Minibinder variants against a prolyl 4-hydroxylase domain protein

The target is a prolyl 4-hydroxylase alpha subunit Fe(2+) 2OG dioxygenase domain-containing protein from a viral metagenome.

Target sequence: MTTIKEYPNILPNILCHDIIKYFNHENVNTFLIPKNNSKWNKTEIMLYKMLLTHINNFKKELLQELNNSEVCDIFSALNTKIFLDNFKMIKLSAMDTETFLNNYEKTNNRYNLLTFIFYLNDVSNGGEIIYKNDTIIKPEKGKLVIFADNLPNMYKCKLPLSDSQYIITGQITEVIS

Starting binder sequence: SIGYEPDMTDEEVERHREELKEALERLERRLEELEDDEDSDEEEIEFQRDIVEFMRERLEDFEEGVRRR

Computed backbone of the complex, before any changes:
């Protein structure tokens, strides 16, 4: 059993293309999708619905393996009060020196629970995630990946070598009361 | 309008319209398949309906942008 799940073909190809096009107009490598913005509002709402649907699927899949203590801890945390960060759009290239998926320190009383990635394009060489030193996840246009990220160093990211890589990502955090 | 830009050529407009229509047709066919399959999960059907509606709205917004140029 793994604490990483892939959901292919979630985003239509034309939506991926239009998001990349719109992002490139911002002429930055990182862009935080604004809330209550007339350009982004409908797209953000749709991304949020897509994410919630698949978080529920992720929980259902964890339910099948509650005899594993790691799985049990994640499942229990997902049934508490959780928060979603704003969606962050990232463009990476082979010339970048830093990965976008660092181990973030929790601020205040929020702790990382899950990380999600929407892949907006194919990358034929590079751009993989190596999860728990054994599972390799390749970039794939339209795919959503959700994984537990509640401990340090759970994953490593390889730089994209054949193409720029475009993703939308964020973290789901729990509040410790 | 999403995907419409005032500086698009007529060829770019036609290509983009075609791409939106093809994407919508694929999504609508998938929805029909889910609705016809007795074993389909109702949550999956609702998800597919939401994305079909979203893409219909995007096509409508694009056509409105084209009409106003």
């Amino acid at each position: 059993m793994t604490t990483i799940k892939e959901y292919p073909n979630i985003l239509p190809n034309i939506l991926c293309h239009d998001i990349i096009k719109y992002f490139n107009h911002e002429n930055v490598n990182t862009f935080l999708i604004p809330k209550n913005n007339s350009k982004w509002n409908k797209t953000e709402i749709m991304l949020y619905k897509m994410l919630l649907t698949h978080i529920n699927n992720f929980k259902k899949e964890l339910l099948q393996e509650l005899n594993n203590s790691e799985v049990c801890d994640i499942f229990s945390a997902l049934n508490t009060k959780i928060f979603l960060d704003n969606f962050k759009m990232i463009k990476l290239s082979a010339m970048d020196t830093e990965t976008f998926l660092n181990n973030y320190e929790k601020t205040n009383n929020r702790y990382n629970l899950l990380t999600f990635i929407f892949y907006l394009n194919d990358v034929s060489n590079g751009g993989e995630i190596i999860y728990k030193n054994d599972t390799i996840i390749k970039p794939e246009k339209g795919k959503l990946v959700i994984f537990a990220d509640n401990l340090p160093n759970m994953y490593k990211c390889k730089l994209p070598l054949s193409d720029s890589q475009y993703i939308i990502t964020g973290q789901i955090t729990e509040v410790i009361s | 309008s999403i995907g419409y830009e005032p500086d698009m050529t007529d060829e770019e407009v036609e290509r983009h319209r075609e791409e939106l229509k093809e994407a919508l047709e694929r999504l609508e066919r998938r929805l029909e398949e889910l609705e016809d399959d007795e074993d389909s999960d109702e949550e999956e059907i609702e998800f597919q309906r939401d994305i079909v509606e979203f893409m219909r709205e995007r096509l409508e917004d694009f056509e409105e942008g084209v009409r106003r140029r």

All structures and binding outcomes here are computer predictions, not measurements.

Which way does predicted affinity move with the binder swaps Glu5 to Asn and Glu19 to Leu? Glu5, in a loop, forms a salt bridge with target Lys21, and Glu19, on the first helix, grazes target Ile14. Neither way; predicted affinity is about unchanged. Asn5 gives up the bridge and brushes target His25, while Leu19 rests against Ile14, so a polar loss may offset a hydrophobic gain. Like any variant that brings no improvement, this one is dropped, leaving the starting design as the current lead.

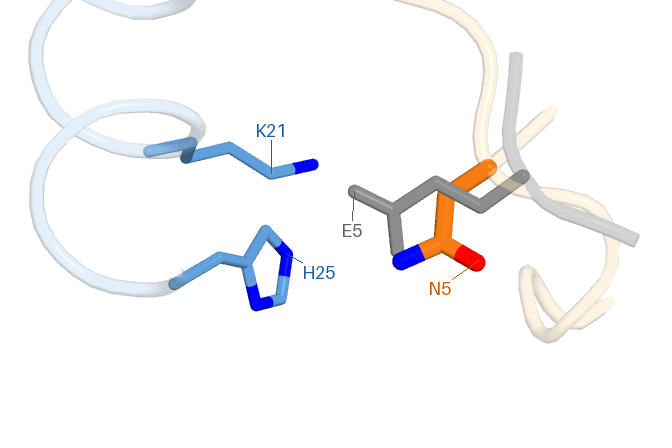
Glu5 to Asn beside target Lys21 and His25, with the old side chain gray, the new one orange and target residues blue. In every panel, a dashed line is a polar contact in that particular model; the description keeps to bonds found in a majority of the models.

Is weaker binding predicted for Asp41 to Glu together with Arg58 to Ile? The binder's loop residue Asp41 has no stable partner, while Arg58, on the second helix, forms a salt bridge with target Asp18. Yes, weaker binding is predicted. Neither new residue keeps a lasting hold on the target. The lost charge pair is the likelier cause, though the swaps are not separated.

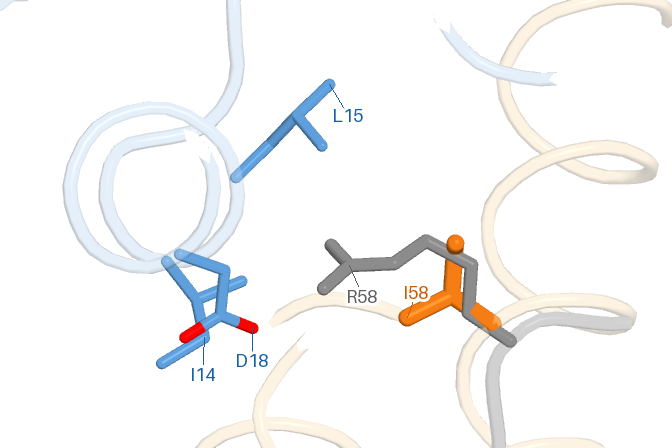
Arg58 to Ile, with target Ile14, Leu15 and Asp18.

Is Ile2 to Asn a favourable change, where this binder loop residue only skims target Thr43? It is predicted to be neutral. Asn2 lies loosely by target Asp18 and Tyr22, and the backbone of binder Gly3 gains a hydrogen bond to target Lys21. In this pose the isoleucine seems to have little to lose.

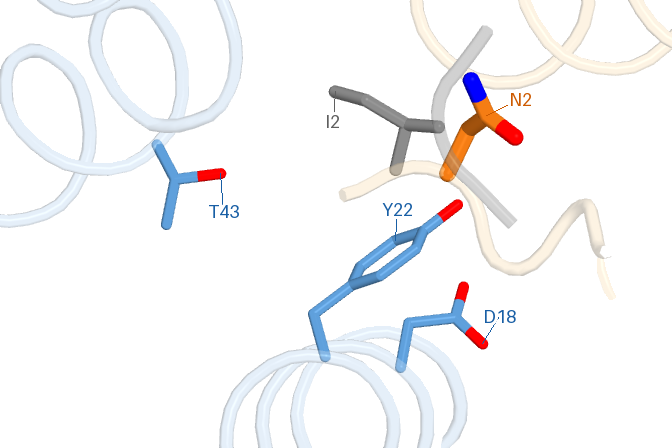
Ile2 to Asn, with target Asp18, Tyr22 and Thr43.

Is the binder expected to bind better or worse after Gly3 to Asn, at a loop position in faint contact with target Asp18 and Lys21? Far worse, by prediction. The modelled placement becomes unreliable, so new contacts cannot be read. Glycine may allow a backbone shape or close approach that a side chain hinders.

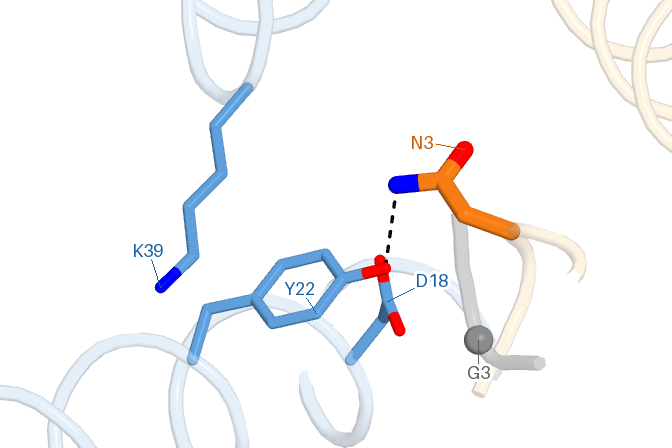
Gly3 to Asn, with target Asp18, Tyr22 and Lys39.

What does Phe47 to Ile do to the interaction? This ring on the binder's second helix lies against target Met50, Thr53 and His54. The swap is expected to loosen the interaction. Ile47 meets target Lys49 instead, which suggests that a shorter, branched side chain cannot cover the ring's patch.

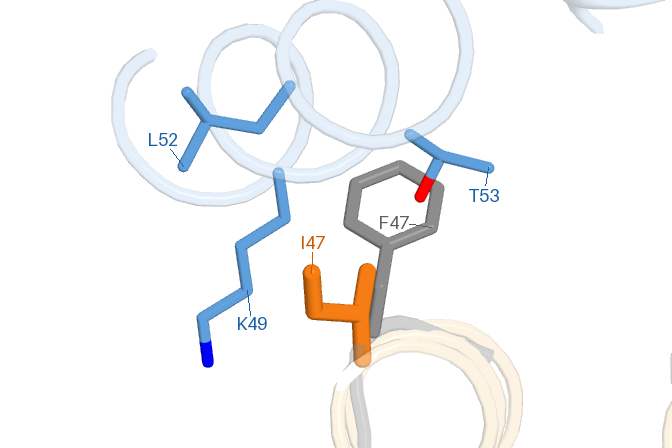
Phe47 to Ile, with the old binder laid onto the new pose and target Lys49, Leu52 and Thr53.

In which direction does binder Glu5 to Asp shift computed affinity, given the glutamate's salt bridge with target Lys21? Upward; computed affinity rises, and this variant becomes the current lead. Asp5 keeps the charge but loses the bridge, only brushing target His25, so its own contacts do not explain the gain.

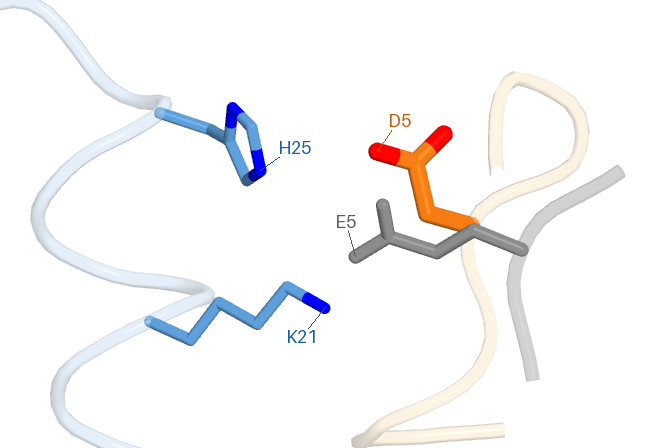
Glu5 to Asp, with target Lys21 and His25.

Is a variant with Asp5 to Thr and Phe47 to Ala expected to bind less well than the current lead? Binder Asp5 sits lightly by target His25, and Phe47 covers target Met50, Thr53 and His54. Yes, much weaker binding is predicted. Thr5 grazes target Lys21, Ala47 retains only Thr53, and the salt bridge from binder Glu43 to target Lys60 disappears. Losing the ring fits the earlier isoleucine result, though Thr5 may share the blame.

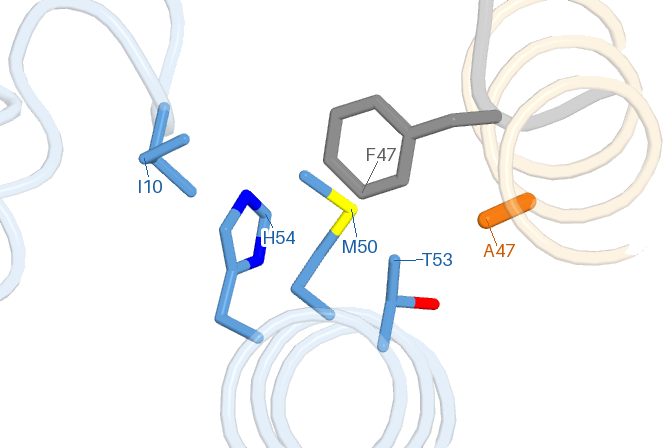
Phe47 to Ala, with target Ile10, Met50, Thr53 and His54.

Are Ile2 to Trp and Ile51 to Gln favourable together? In the current lead, Ile2 nestles against target Tyr22, Lys39 and Trp40, and Ile51, on the second helix, meets target Met50. No, they are predicted to be unfavourable. Trp2 spreads over target Asp18, Ile19, Tyr22 and Trp40, and Gln51 still reaches Met50, but binder Arg58 and Asp61 lose their salt bridges. The bulky ring may displace the binder, or the polar glutamine may suit methionine poorly.

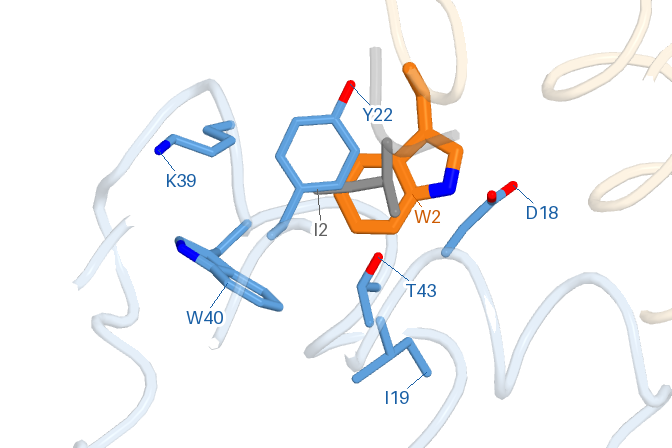
Ile2 to Trp, with the old binder laid onto the new pose and target Asp18, Ile19, Tyr22, Lys39, Trp40 and Thr43.

Is modelled binding better or worse after Arg58 to Ser? The binder's arginine now leans on target Leu15 as well as pairing with Asp18. Much worse, according to the prediction. Ser58 holds on to neither. Like isoleucine, it is probably too short to offer Asp18 a polar partner.

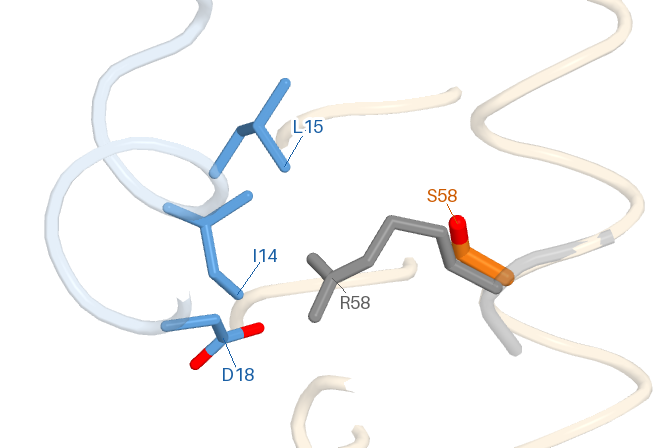
Arg58 to Ser, with target Ile14, Leu15 and Asp18.

How does Ile2 to Arg affect the interaction, with the binder's isoleucine tucked against target Tyr22, Lys39 and Trp40? It is predicted to loosen it greatly. Arg2 keeps only a glancing contact with Tyr22, and a new salt bridge from binder Asp5 to target Lys21 does not compensate. A positive charge may be unwelcome near Lys39, and unlike the earlier asparagine, arginine replaces a well-seated residue.

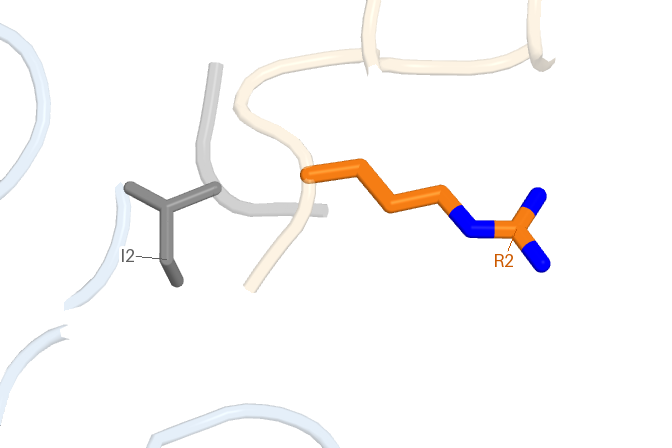
Ile2 to Arg, with the old binder laid onto the new pose and no target residue close enough to draw.

Which way does predicted affinity go with Asp61 to Gln, where the binder's second helix forms a salt bridge with target Lys42? Downward; affinity is expected to drop sharply. Gln61 hardly reaches the lysine. With no other swap present, the result points to the negative charge as important here.

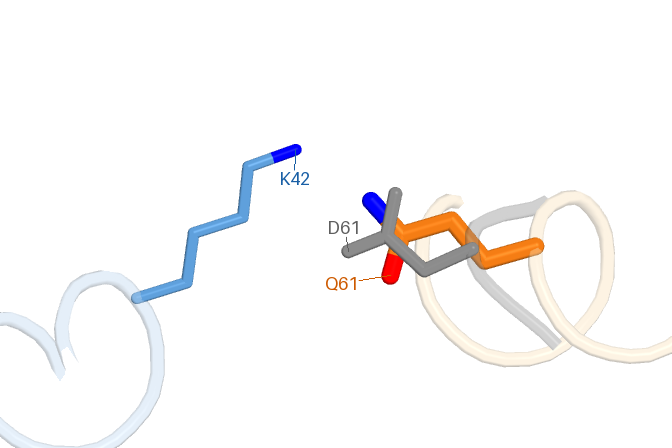
Asp61 to Gln, with target Lys42.

Is weaker binding predicted for Glu57 to Asp, a turn earlier on that binder helix and in marginal contact with target Lys42? No, comparable binding is expected. Asp57 has the same charge and the same marginal contact, so length seems to matter little.

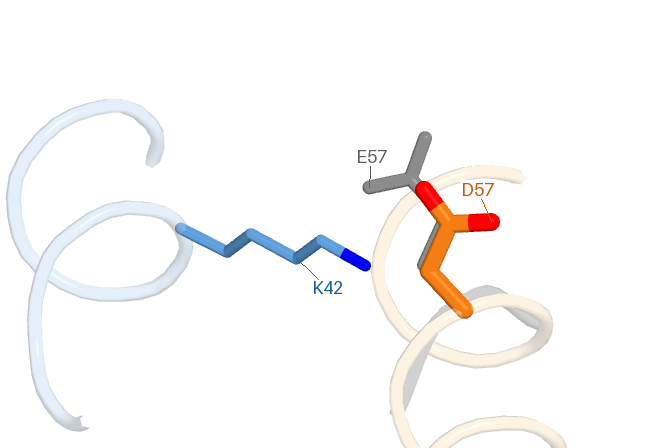
Glu57 to Asp, with target Lys42.

Is Phe54 to Asp favourable, given that this ring on the binder's second helix sits among target Leu15, Lys42, Thr43 and Met46? No, the prediction is unfavourable. The binder shifts, Asp54 forms a salt bridge with target Lys49, and binder Phe47 leaves target Met50. The new charge pair apparently cannot replace the ring's hydrophobic fit.

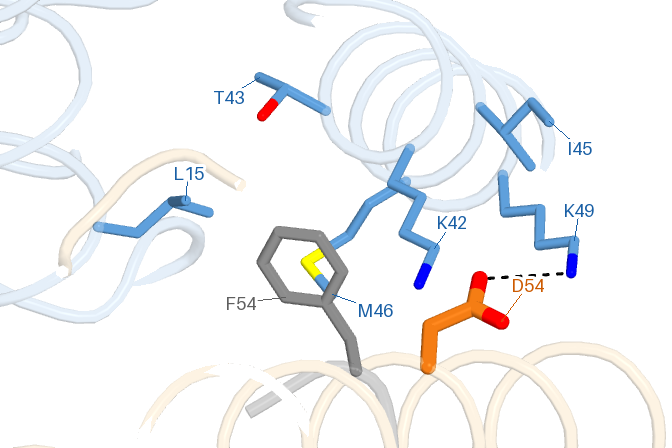
Phe54 to Asp, with target Leu15, Lys42, Thr43, Ile45, Met46 and Lys49.

Would the binder do better or worse with Leu27 to Lys, at a first-helix position just touching target Pro12? Far worse, in the model. Lys27 actually makes fuller contact with Pro12, so contacts do not explain the drop. The leucine may help hold the binder's helices together.

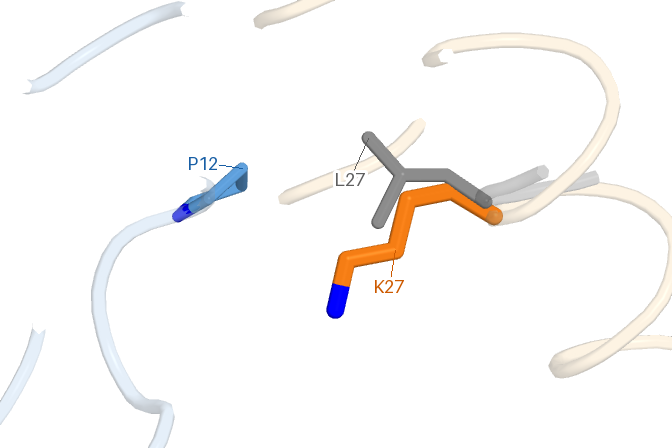
Leu27 to Lys, with target Pro12.

What happens to the interaction with Ala23 to Ile, where the binder's first helix passes lightly over target Ile14? It is predicted to loosen severely, and no trustworthy binding arrangement emerges. There may be no room for a larger, branched side chain.

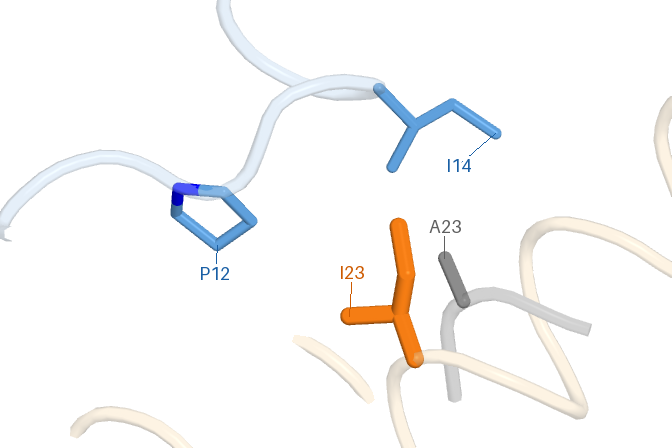
Ala23 to Ile, with target Pro12 and Ile14.

Where does computed affinity move with Phe47 to Tyr and Arg58 to Tyr? Binder Phe47 covers target Met50, Thr53 and His54, while Arg58 contacts target Leu15 and pairs with Asp18. Upward; affinity is predicted to rise, and both swaps enter the current lead. Tyr47 keeps the ring's partners, Tyr58 lies against Leu15 and hydrogen-bonds to Asp18, and binder Asp5 gains a salt bridge to target Lys21. Position 58 seems to need reach and a hydrogen-bond donor more than a charge, though neither swap can be credited alone.

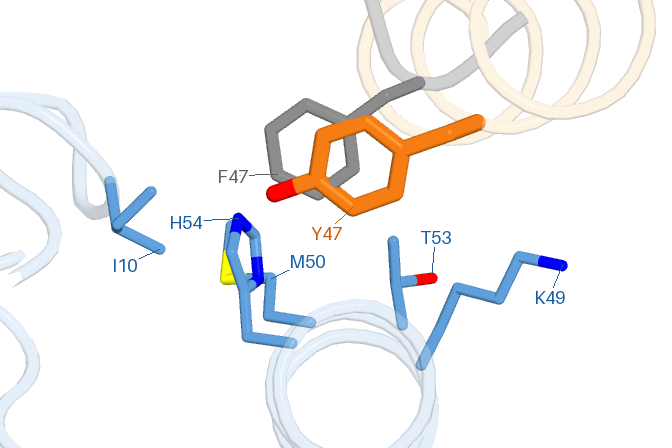
Phe47 to Tyr, with target Ile10, Lys49, Met50, Thr53 and His54.

Is weaker binding predicted for Ile51 to Phe, where the binder's isoleucine now rests on target Met46? No, better binding is predicted, and the swap is kept. Phe51 spans target Pro12, Met46 and Met50, and binder Tyr47 also reaches Met46. The larger ring probably fills this hydrophobic patch more completely.

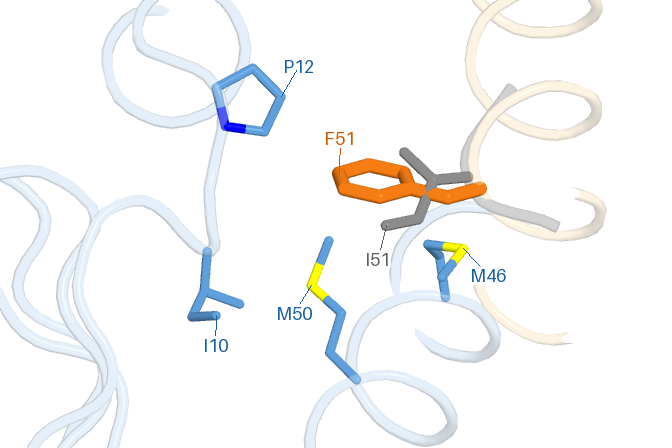
Ile51 to Phe, with target Ile10, Pro12, Met46 and Met50.

This variant is the best overall, with much stronger predicted binding than the start and a confidently modelled interface. It carries Glu5 to Asp, Phe47 to Tyr, Ile51 to Phe and Arg58 to Tyr.

Final binder sequence: SIGYDPDMTDEEVERHREELKEALERLERRLEELEDDEDSDEEEIEYQRDFVEFMREYLEDFEEGVRRR

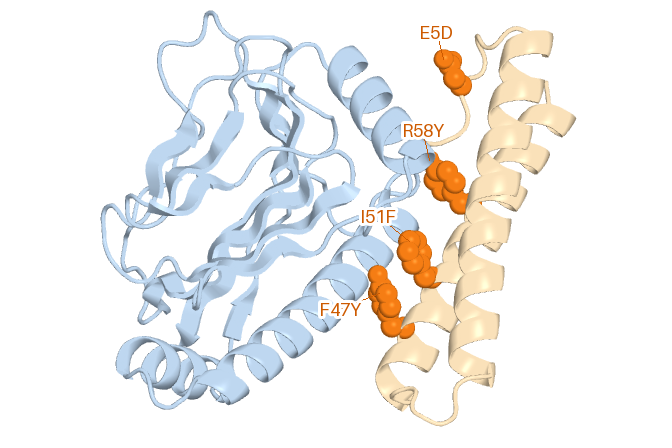
The whole final complex, with the target pale blue, the binder pale orange and side chains that differ from the start as orange spheres.

Against this target, the predictions favor a row of aromatic rings on the binder's second helix: Tyr47 over target Met46, Met50, Thr53 and His54, Phe51 over Pro12 and both methionines, and Phe54 among Leu15, Lys42, Thr43 and Met46. Binder position 58 appears to need a long side chain that can hydrogen-bond to target Asp18, and position 61 an acid for target Lys42. In the binder's opening loop, the predictions favor Ile2 against target Tyr22, Lys39 and Trp40, glycine at 3, and aspartate at 5 near target Lys21. They argue against shrinking the rings at 47 and 54, shortening 58, neutralizing 61, enlarging Gly3 or Ala23, and placing a positive charge at 2 or 27.